Scientist: The binder covers a stretch of strands and the neighbouring helices on an HPr-rel-A system PqqD family protein from unclassified Candidatus Cloacimonadota.

The target is: MKTDKMKQLAISENGFIFDPETGYSYNVNETGHAIFKLLQKGMDKEAIAEQVIAEFDISKDHFDNDYEHFIQMLEALDLVEED

The starting minibinder is: SALRELRRLLERVPEEDRPVIARMIRRRLRESGGDERAAAARAARTIRDMLELHEEARAQGLRPRFFLIPFPN

Co-folded model of the target and the binder:
């Protein structure tokens, strides 16, 4: 997974994400905001899971399901690339 | 109040963006456990940021759009 595009995005503490090249804005909740920032740092799913599960006190099964859908959405929006 | 500010900001939201903004507000209300004041305050901050950046984008010839990413729950 390539995250080069994500590094170009403006991200606020409110879960507001803005792409100055397209003018597109994206809103995420607190968990999505945390995952997004860790993806920008190039962290893999397992490392992200450890931090997000601890921070938000969610089950691993809940995280795995939501992470998969979140990545699929980011790919559909052209914010990340498959390797 | 947060609700009054939110109503004022919604009048500035372009008509094409109002359905997705309404969905964002409903999500924040669920996330806040039904606390309308907290949900309104968070929504207002998002809408303010959107309006400022979208105005700037339009001045640069872009066609701004607002998307709601529905995951994670």
């Amino acid at each position: 997974m390539k995250t080069d595009k994500m590094k170009q995005l403006a991200i606020s503490e409110n879960g507001f994400i803005f792409d100055p090249e397209t003018g597109y804005s994206y809103n995420v909740n607190e968990t999505g905001h945390a995952i997004f920032k860790l993806l920008q740092k190039g962290m893999d799913k397992e490392a992200i899971a450890e931090q997000v599960i601890a921070e938000f006190d969610i089950s691993k099964d809940h995280f795995d399901n939501d992470y998969e859908h979140f990545i699929q959405m980011l790919e559909a929006l052209d914010l990340v690339e498959e390797d | 109040s947060a609700l009054r500010e939110l109503r004022r900001l919604l009048e500035r939201v372009p008509e094409e963006d109002r359905p997705v903004i309404a969905r964002m507000i409903r999500r924040r209300l669920r996330e806040s456990g039904g606390d309308e004041r907290a949900a309104a305050a968070r929504a207002a901050r998002t809408i303010r940021d959107m309006l400022e950046l979208h105005e700037e984008a339009r001045a640069q010839g872009l066609r701004p759009r607002f998307f709601l990413i529905p995951f994670p729950n």

Colleague: The binder pairs a strand with the target's, lays its third helix over target Phe16 and Phe18, and extends its tail to the target's helices. All structures and outcomes here are computed, with nothing measured in a lab.

Scientist: What happens with glutamate in place of Phe67 and tyrosine in place of Leu68, on the binder's strand?

Colleague: Predicted affinity decreases sharply. Backbone pairing survives and position 68 still meets target Asn27, but position 67 loses target Tyr24, suggesting that aromatic packing matters.

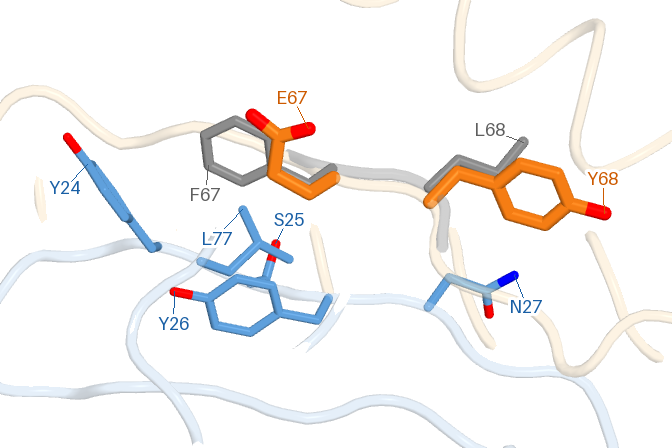
Glutamate in place of Phe67 and tyrosine in place of Leu68, old side chains gray and new orange, with target Tyr24, Tyr26 and Asn27 blue. Here and below, any dashes link polar atoms that lie close in one sampled model; the text goes by what most predictions agree on, which may be fewer bonds.

Scientist: And leucine in place of Phe71 with alanine in place of Pro72, in the tail?

Colleague: That mutant is predicted to bind far worse. Proline nestles against target Thr31, Gly32, Asp66 and Phe70, whereas alanine only grazes Asp66. Leucine gives up target His69.

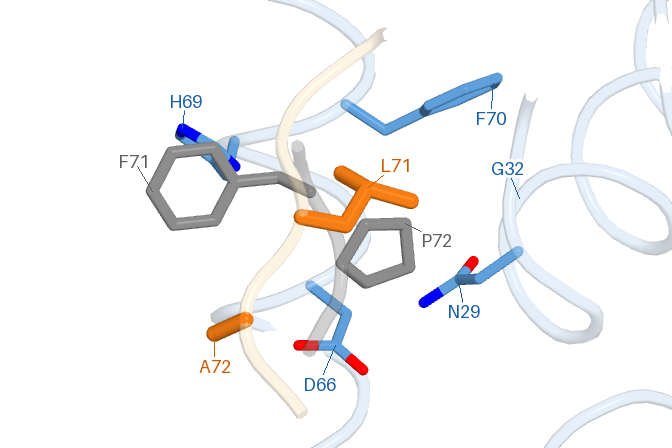
Leucine in place of Phe71 and alanine in place of Pro72 near target Asp66 and Phe70, with the old binder overlaid on the new pose.

Scientist: In the third helix, alanine in place of Arg45, isoleucine in place of Thr46 and methionine in place of Leu53?

Colleague: Predicted affinity increases, making this the working design. Position 46 trades target Phe16 for Asn14 and Asn27, methionine keeps both target phenylalanines, and position 45 stays peripheral. Packing may improve, but no change is tested alone.

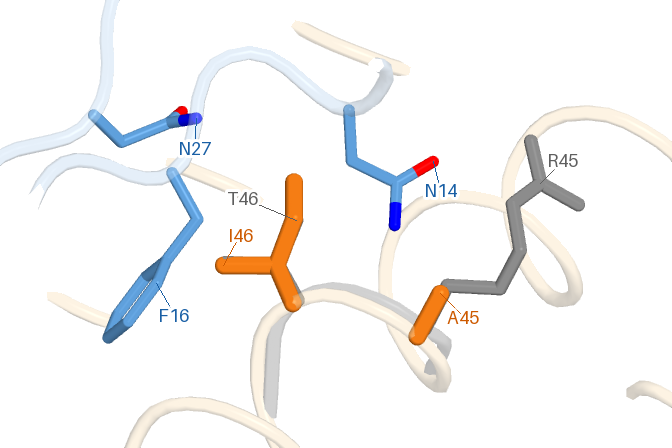
Isoleucine in place of Thr46 and alanine in place of Arg45, beside target Asn14, Phe16 and Asn27.

Scientist: From there, glutamate in place of Phe67 and serine in place of Pro72?

Colleague: Predicted affinity falls steeply. Glutamate loses target Tyr24 and Leu77, and serine retains only target Asp66. Both polar replacements seem to sacrifice useful packing.

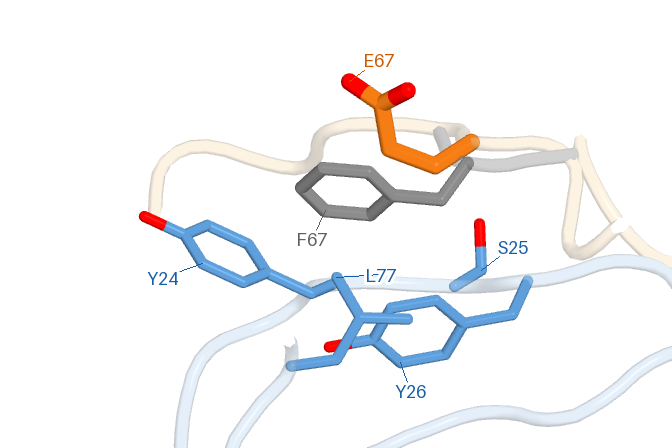
Glutamate in place of Phe67, beside target Tyr24, Tyr26 and Leu77.

Scientist: What about proline in place of Asp49, glutamine in place of Phe67 and methionine in place of Leu68?

Colleague: Much worse binding is predicted. Glutamine also loses target Tyr24 and Leu77, and methionine hardly reaches target Asn27. Proline keeps target Phe16 but may strain the third helix.

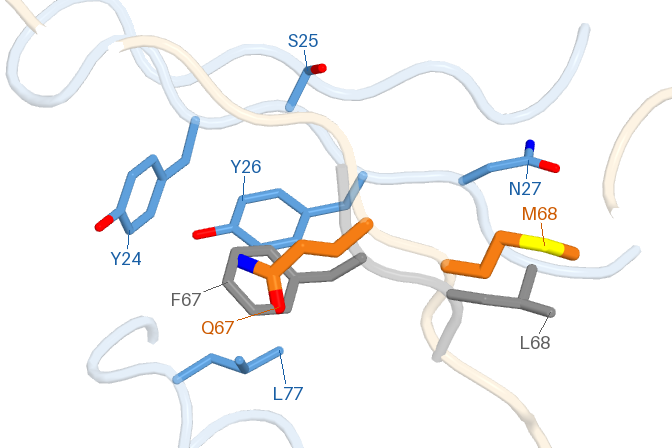
Glutamine in place of Phe67 and methionine in place of Leu68, along target Tyr24 to Asn27.

Scientist: Valine in place of Leu62, in the loop before the strand, with aspartate in place of Phe67 and asparagine in place of Pro72?

Colleague: Predicted affinity decreases greatly. Valine loses target Thr22, aspartate loses the ring's packing and the backbone pairing with target Asn27, and asparagine merely brushes target Asp66 and His69.

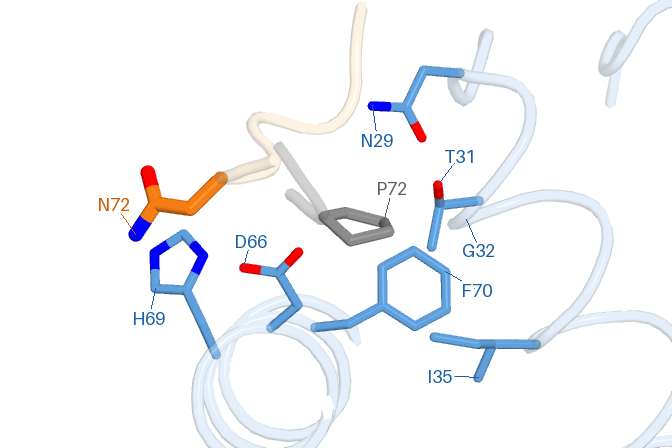
Asparagine in place of Pro72, near target Thr31, Asp66 and Phe70.

Scientist: Suppose we pair histidine in place of Asp49 with valine in place of Leu62?

Colleague: It is predicted to bind far worse. The original residues touch target Phe16, Thr22 and Gly23, but the mutant cannot be placed reliably, so contacts offer no explanation.

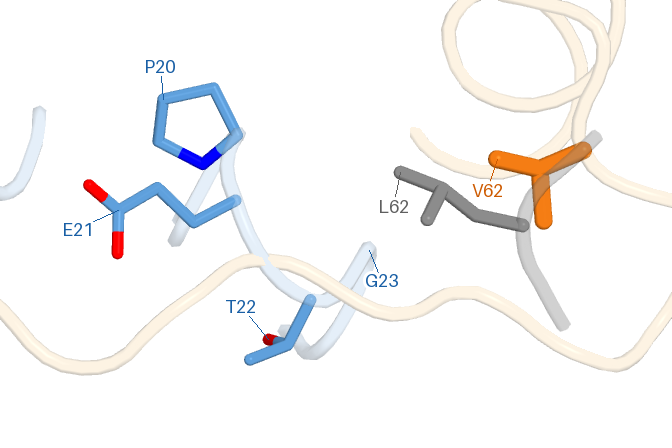
Valine in place of Leu62, overlaid on the earlier pose near target Thr22 and Gly23.

Scientist: Phenylalanine in place of Met24, in the second helix, and arginine in place of Pro72?

Colleague: There is a large decrease in predicted affinity. Phenylalanine gains packing against target Asn27, but arginine loses proline's snug fit and its backbone hydrogen bond to target Asn29. That site probably prefers a compact ring.

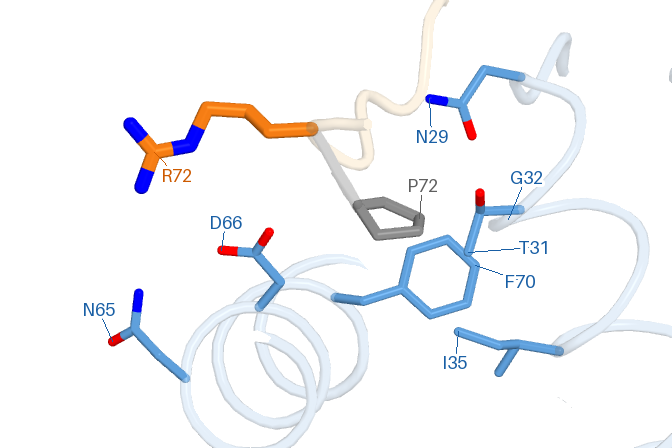
Arginine in place of Pro72, near target Asn29, Asp66 and Phe70.

Scientist: On the strand, leucine in place of Arg65 and glutamine in place of Leu68?

Colleague: This mutant is predicted to bind worse. Leucine keeps target Tyr24 and Ser25, and glutamine gains a hydrogen bond to target Asn27 while binder Arg27 loses one. The cause is unclear.

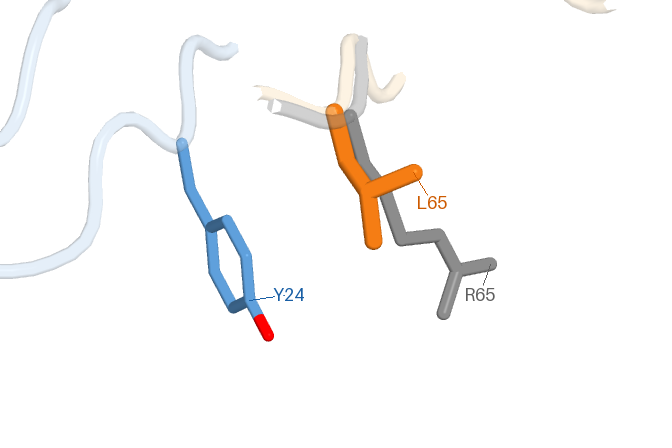
Leucine in place of Arg65, beside target Tyr24.

Scientist: How about threonine in place of Glu31, glutamine in place of Arg42 and lysine in place of Pro64?

Colleague: Predicted affinity drops sharply, and no dependable binding arrangement emerges. The two helix residues and the loop proline only skim the target beforehand, so their contacts don't explain it.

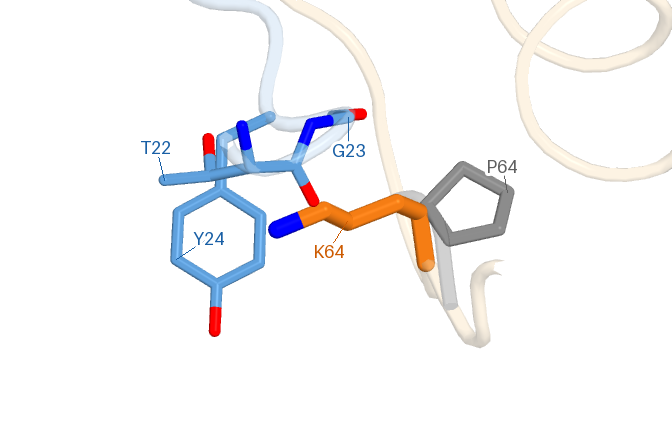
Lysine in place of Pro64, overlaid on the earlier pose near target Gly23.

Scientist: Glycine in place of Arg27, in the second helix, and asparagine in place of Phe67?

Colleague: Binding is predicted to be far worse. Glycine removes a hydrogen bond to target Asn27's backbone. Asparagine adds one to target Ser25, apparently too little to offset that and the lost packing on target Tyr24 and Leu77.

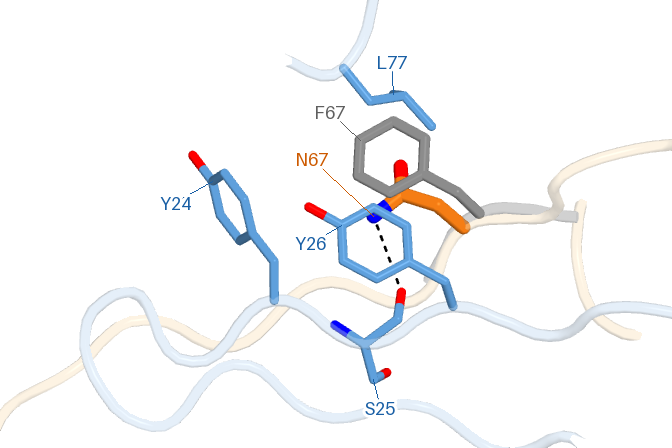
Asparagine in place of Phe67, beside target Tyr24, Ser25 and Leu77.

Scientist: In the helices, isoleucine in place of Arg28 and phenylalanine in place of Ala57?

Colleague: Predicted affinity decreases greatly. The new ring reaches target Phe18, Pro20 and Gly23, but arginine's hydrogen bond to target Val28 goes, and binder Leu62 leaves target Thr22. The ring may crowd the loop.

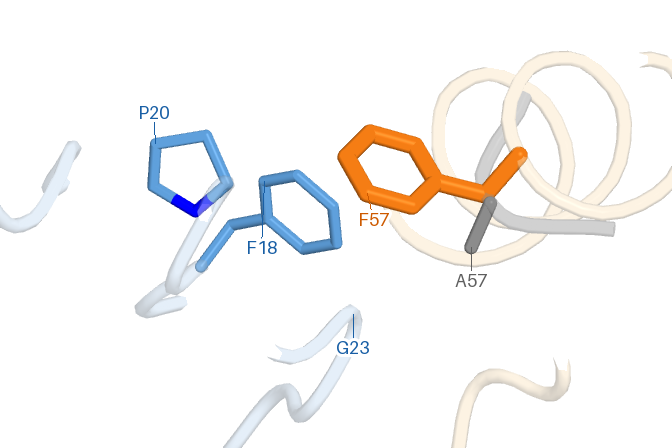
Phenylalanine in place of Ala57, beside target Phe18, Pro20 and Gly23.

Scientist: Leucine in place of Ile46, serine in place of Ala57 and isoleucine in place of Leu62?

Colleague: The mutant is predicted to bind much worse. Position 46 swaps target Asn14 for Phe16, serine stays marginal, and position 62 loosens from target Thr22 and Gly23. Side-chain shape may matter as much as hydrophobicity.

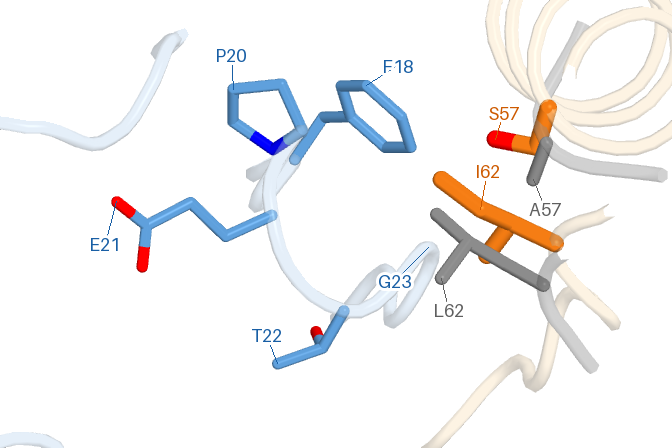
Isoleucine in place of Leu62 and serine in place of Ala57, near target Phe18, Thr22 and Gly23.

Scientist: Proline in place of Val20, in the second helix, and methionine in place of Asp49?

Colleague: This one is predicted to bind better and becomes the working design. Methionine plausibly suits target Phe16's ring better than a charged aspartate, and binder Ile46 and Ala57 gain target Phe16 and Phe18, respectively. Position 20 has no lasting contact either way, though it could act indirectly.

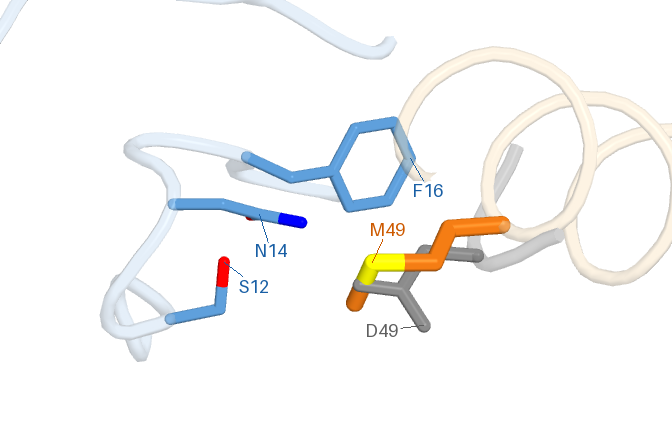
Methionine in place of Asp49, near target Ser12, Asn14 and Phe16.

Scientist: Histidine in place of Arg27, leucine in place of Glu31 and, on the strand, histidine in place of Ile69?

Colleague: Predicted affinity falls steeply. The binder shifts, and position 69 loses target Tyr26, Val28 and Leu77, a hydrophobic patch probably ill suited to histidine. The other replacements contact little or nothing.

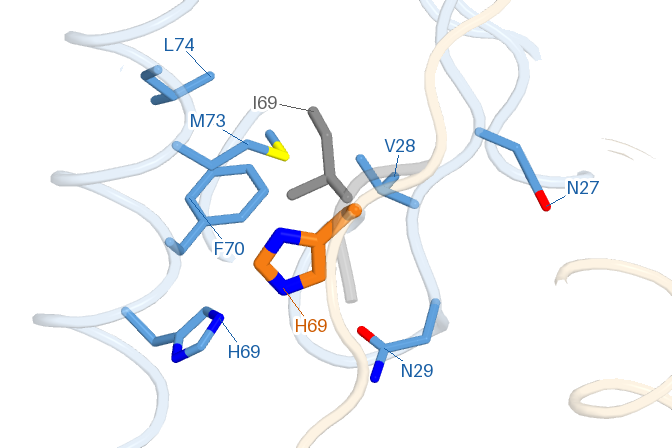
Histidine in place of Ile69, near target Val28, Phe70 and Met73.

Scientist: What do glutamate in place of Phe67 and serine in place of Pro72 do in this working design?

Colleague: Again, far worse binding is predicted. Serine now hydrogen-bonds to target His62 and Asp66, but proline's packing disappears, and glutamate loses target Tyr24 and Leu77.

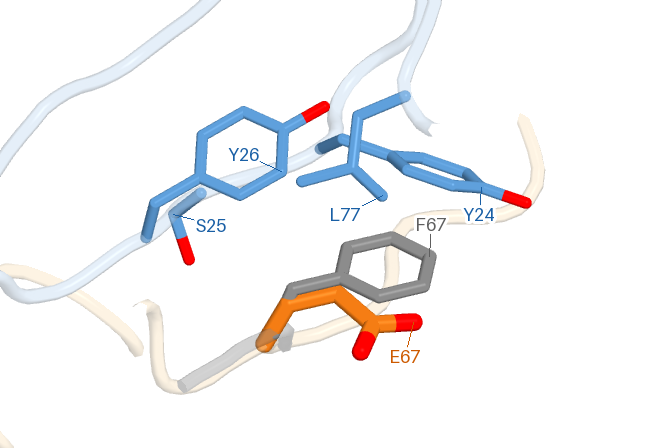
Glutamate in place of Phe67, with target Tyr24, Tyr26 and Leu77.

Scientist: Histidine in place of Arg65, methionine in place of Phe67 and leucine in place of Ile69?

Colleague: Predicted affinity decreases sharply. The strand stays paired and histidine keeps target Tyr24, but methionine misses target Leu77, and leucine misses target Phe70 and Met73. Being nonpolar seems insufficient here.

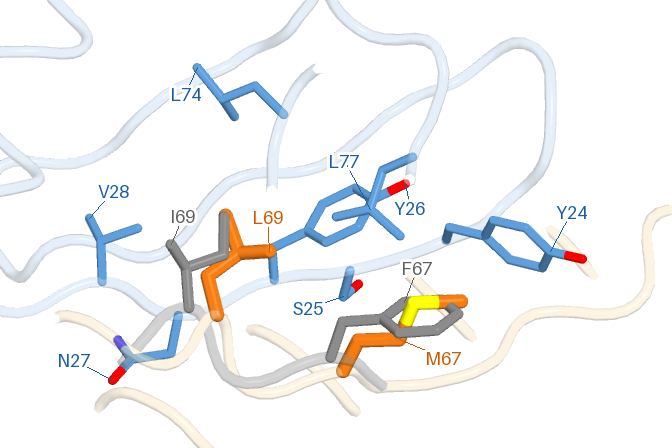
Methionine in place of Phe67 and leucine in place of Ile69, near target Tyr26, Val28 and Leu77.

Scientist: Phenylalanine in place of Ile46, leucine in place of Pro64 and tyrosine in place of Phe67?

Colleague: It is predicted to bind far worse. All three originals touch the target and the replacements are larger, so crowding is possible, but there is no trustworthy placement to check.

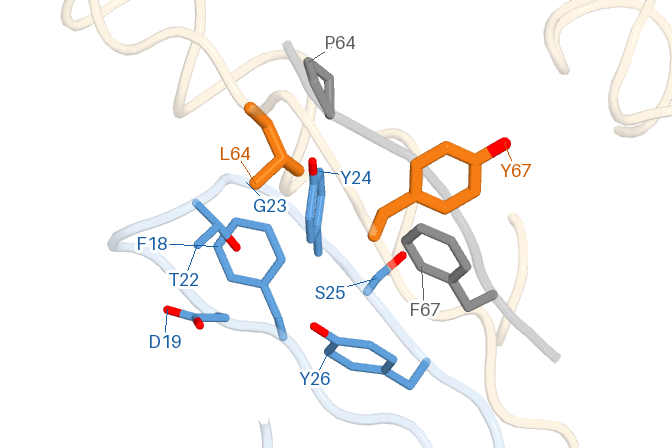
Leucine in place of Pro64 and tyrosine in place of Phe67, overlaid on the earlier pose near target Gly23 to Tyr26.

Scientist: Threonine in place of Ile46 and arginine in place of Ile69?

Colleague: Predicted affinity drops greatly, and the binder's position becomes uncertain. Arginine would bring charge to isoleucine's site among target Val28, Phe70 and Met73, a plausible but unconfirmed cause.

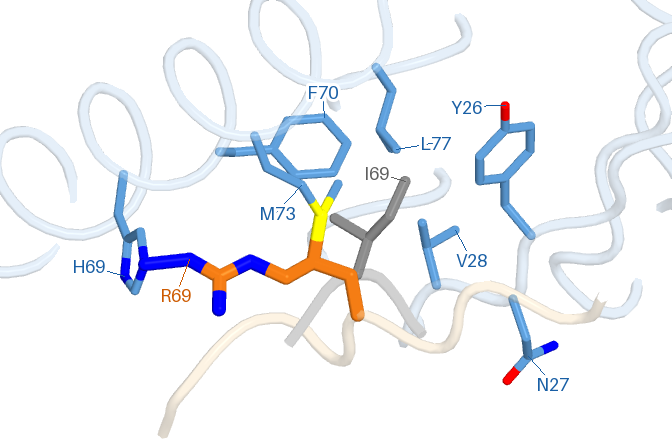
Arginine in place of Ile69, near target Val28, Phe70 and Met73.

Scientist: Which design comes out best?

Colleague: The one carrying Pro20, Ala45, Ile46, Met49 and Met53, which is predicted to bind far better than the start.

Its sequence is: SALRELRRLLERVPEEDRPPIARMIRRRLRESGGDERAAAARAAAIIRMMLEMHEEARAQGLRPRFFLIPFPN

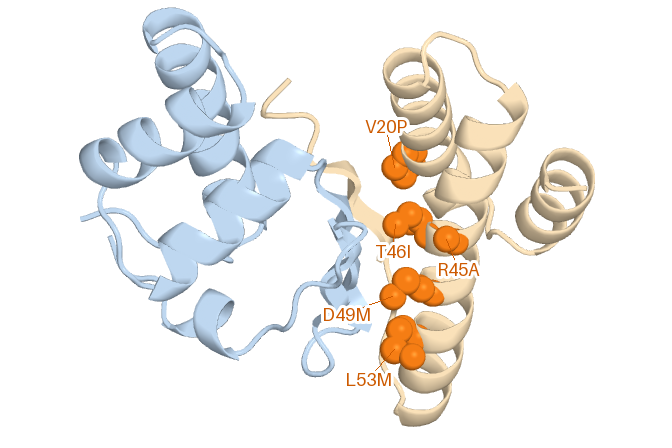
The final complex, target pale blue and binder pale orange, with side chains that differ from the start as orange spheres.

Scientist: So what does this target want from a binder?

Colleague: The predictions favor a strand paired with target Ser25 and Asn27, carrying phenylalanine at 67 against the target's tyrosines and isoleucine at 69 in the adjoining hydrophobic patch. They favor proline at 72 against the target's helices, leucine at 62 in the loop, and nonpolar binder residues Ile46, Met49, Met50 and Met53 over target Phe16 and Phe18.

They disfavor polar or charged replacements at 67, 69 and 72, even when hydrogen bonds are gained, and suggest caution with similar-looking substitutes or extra bulk near the loop. Since every mutant combines changes, each position's preference remains an inference.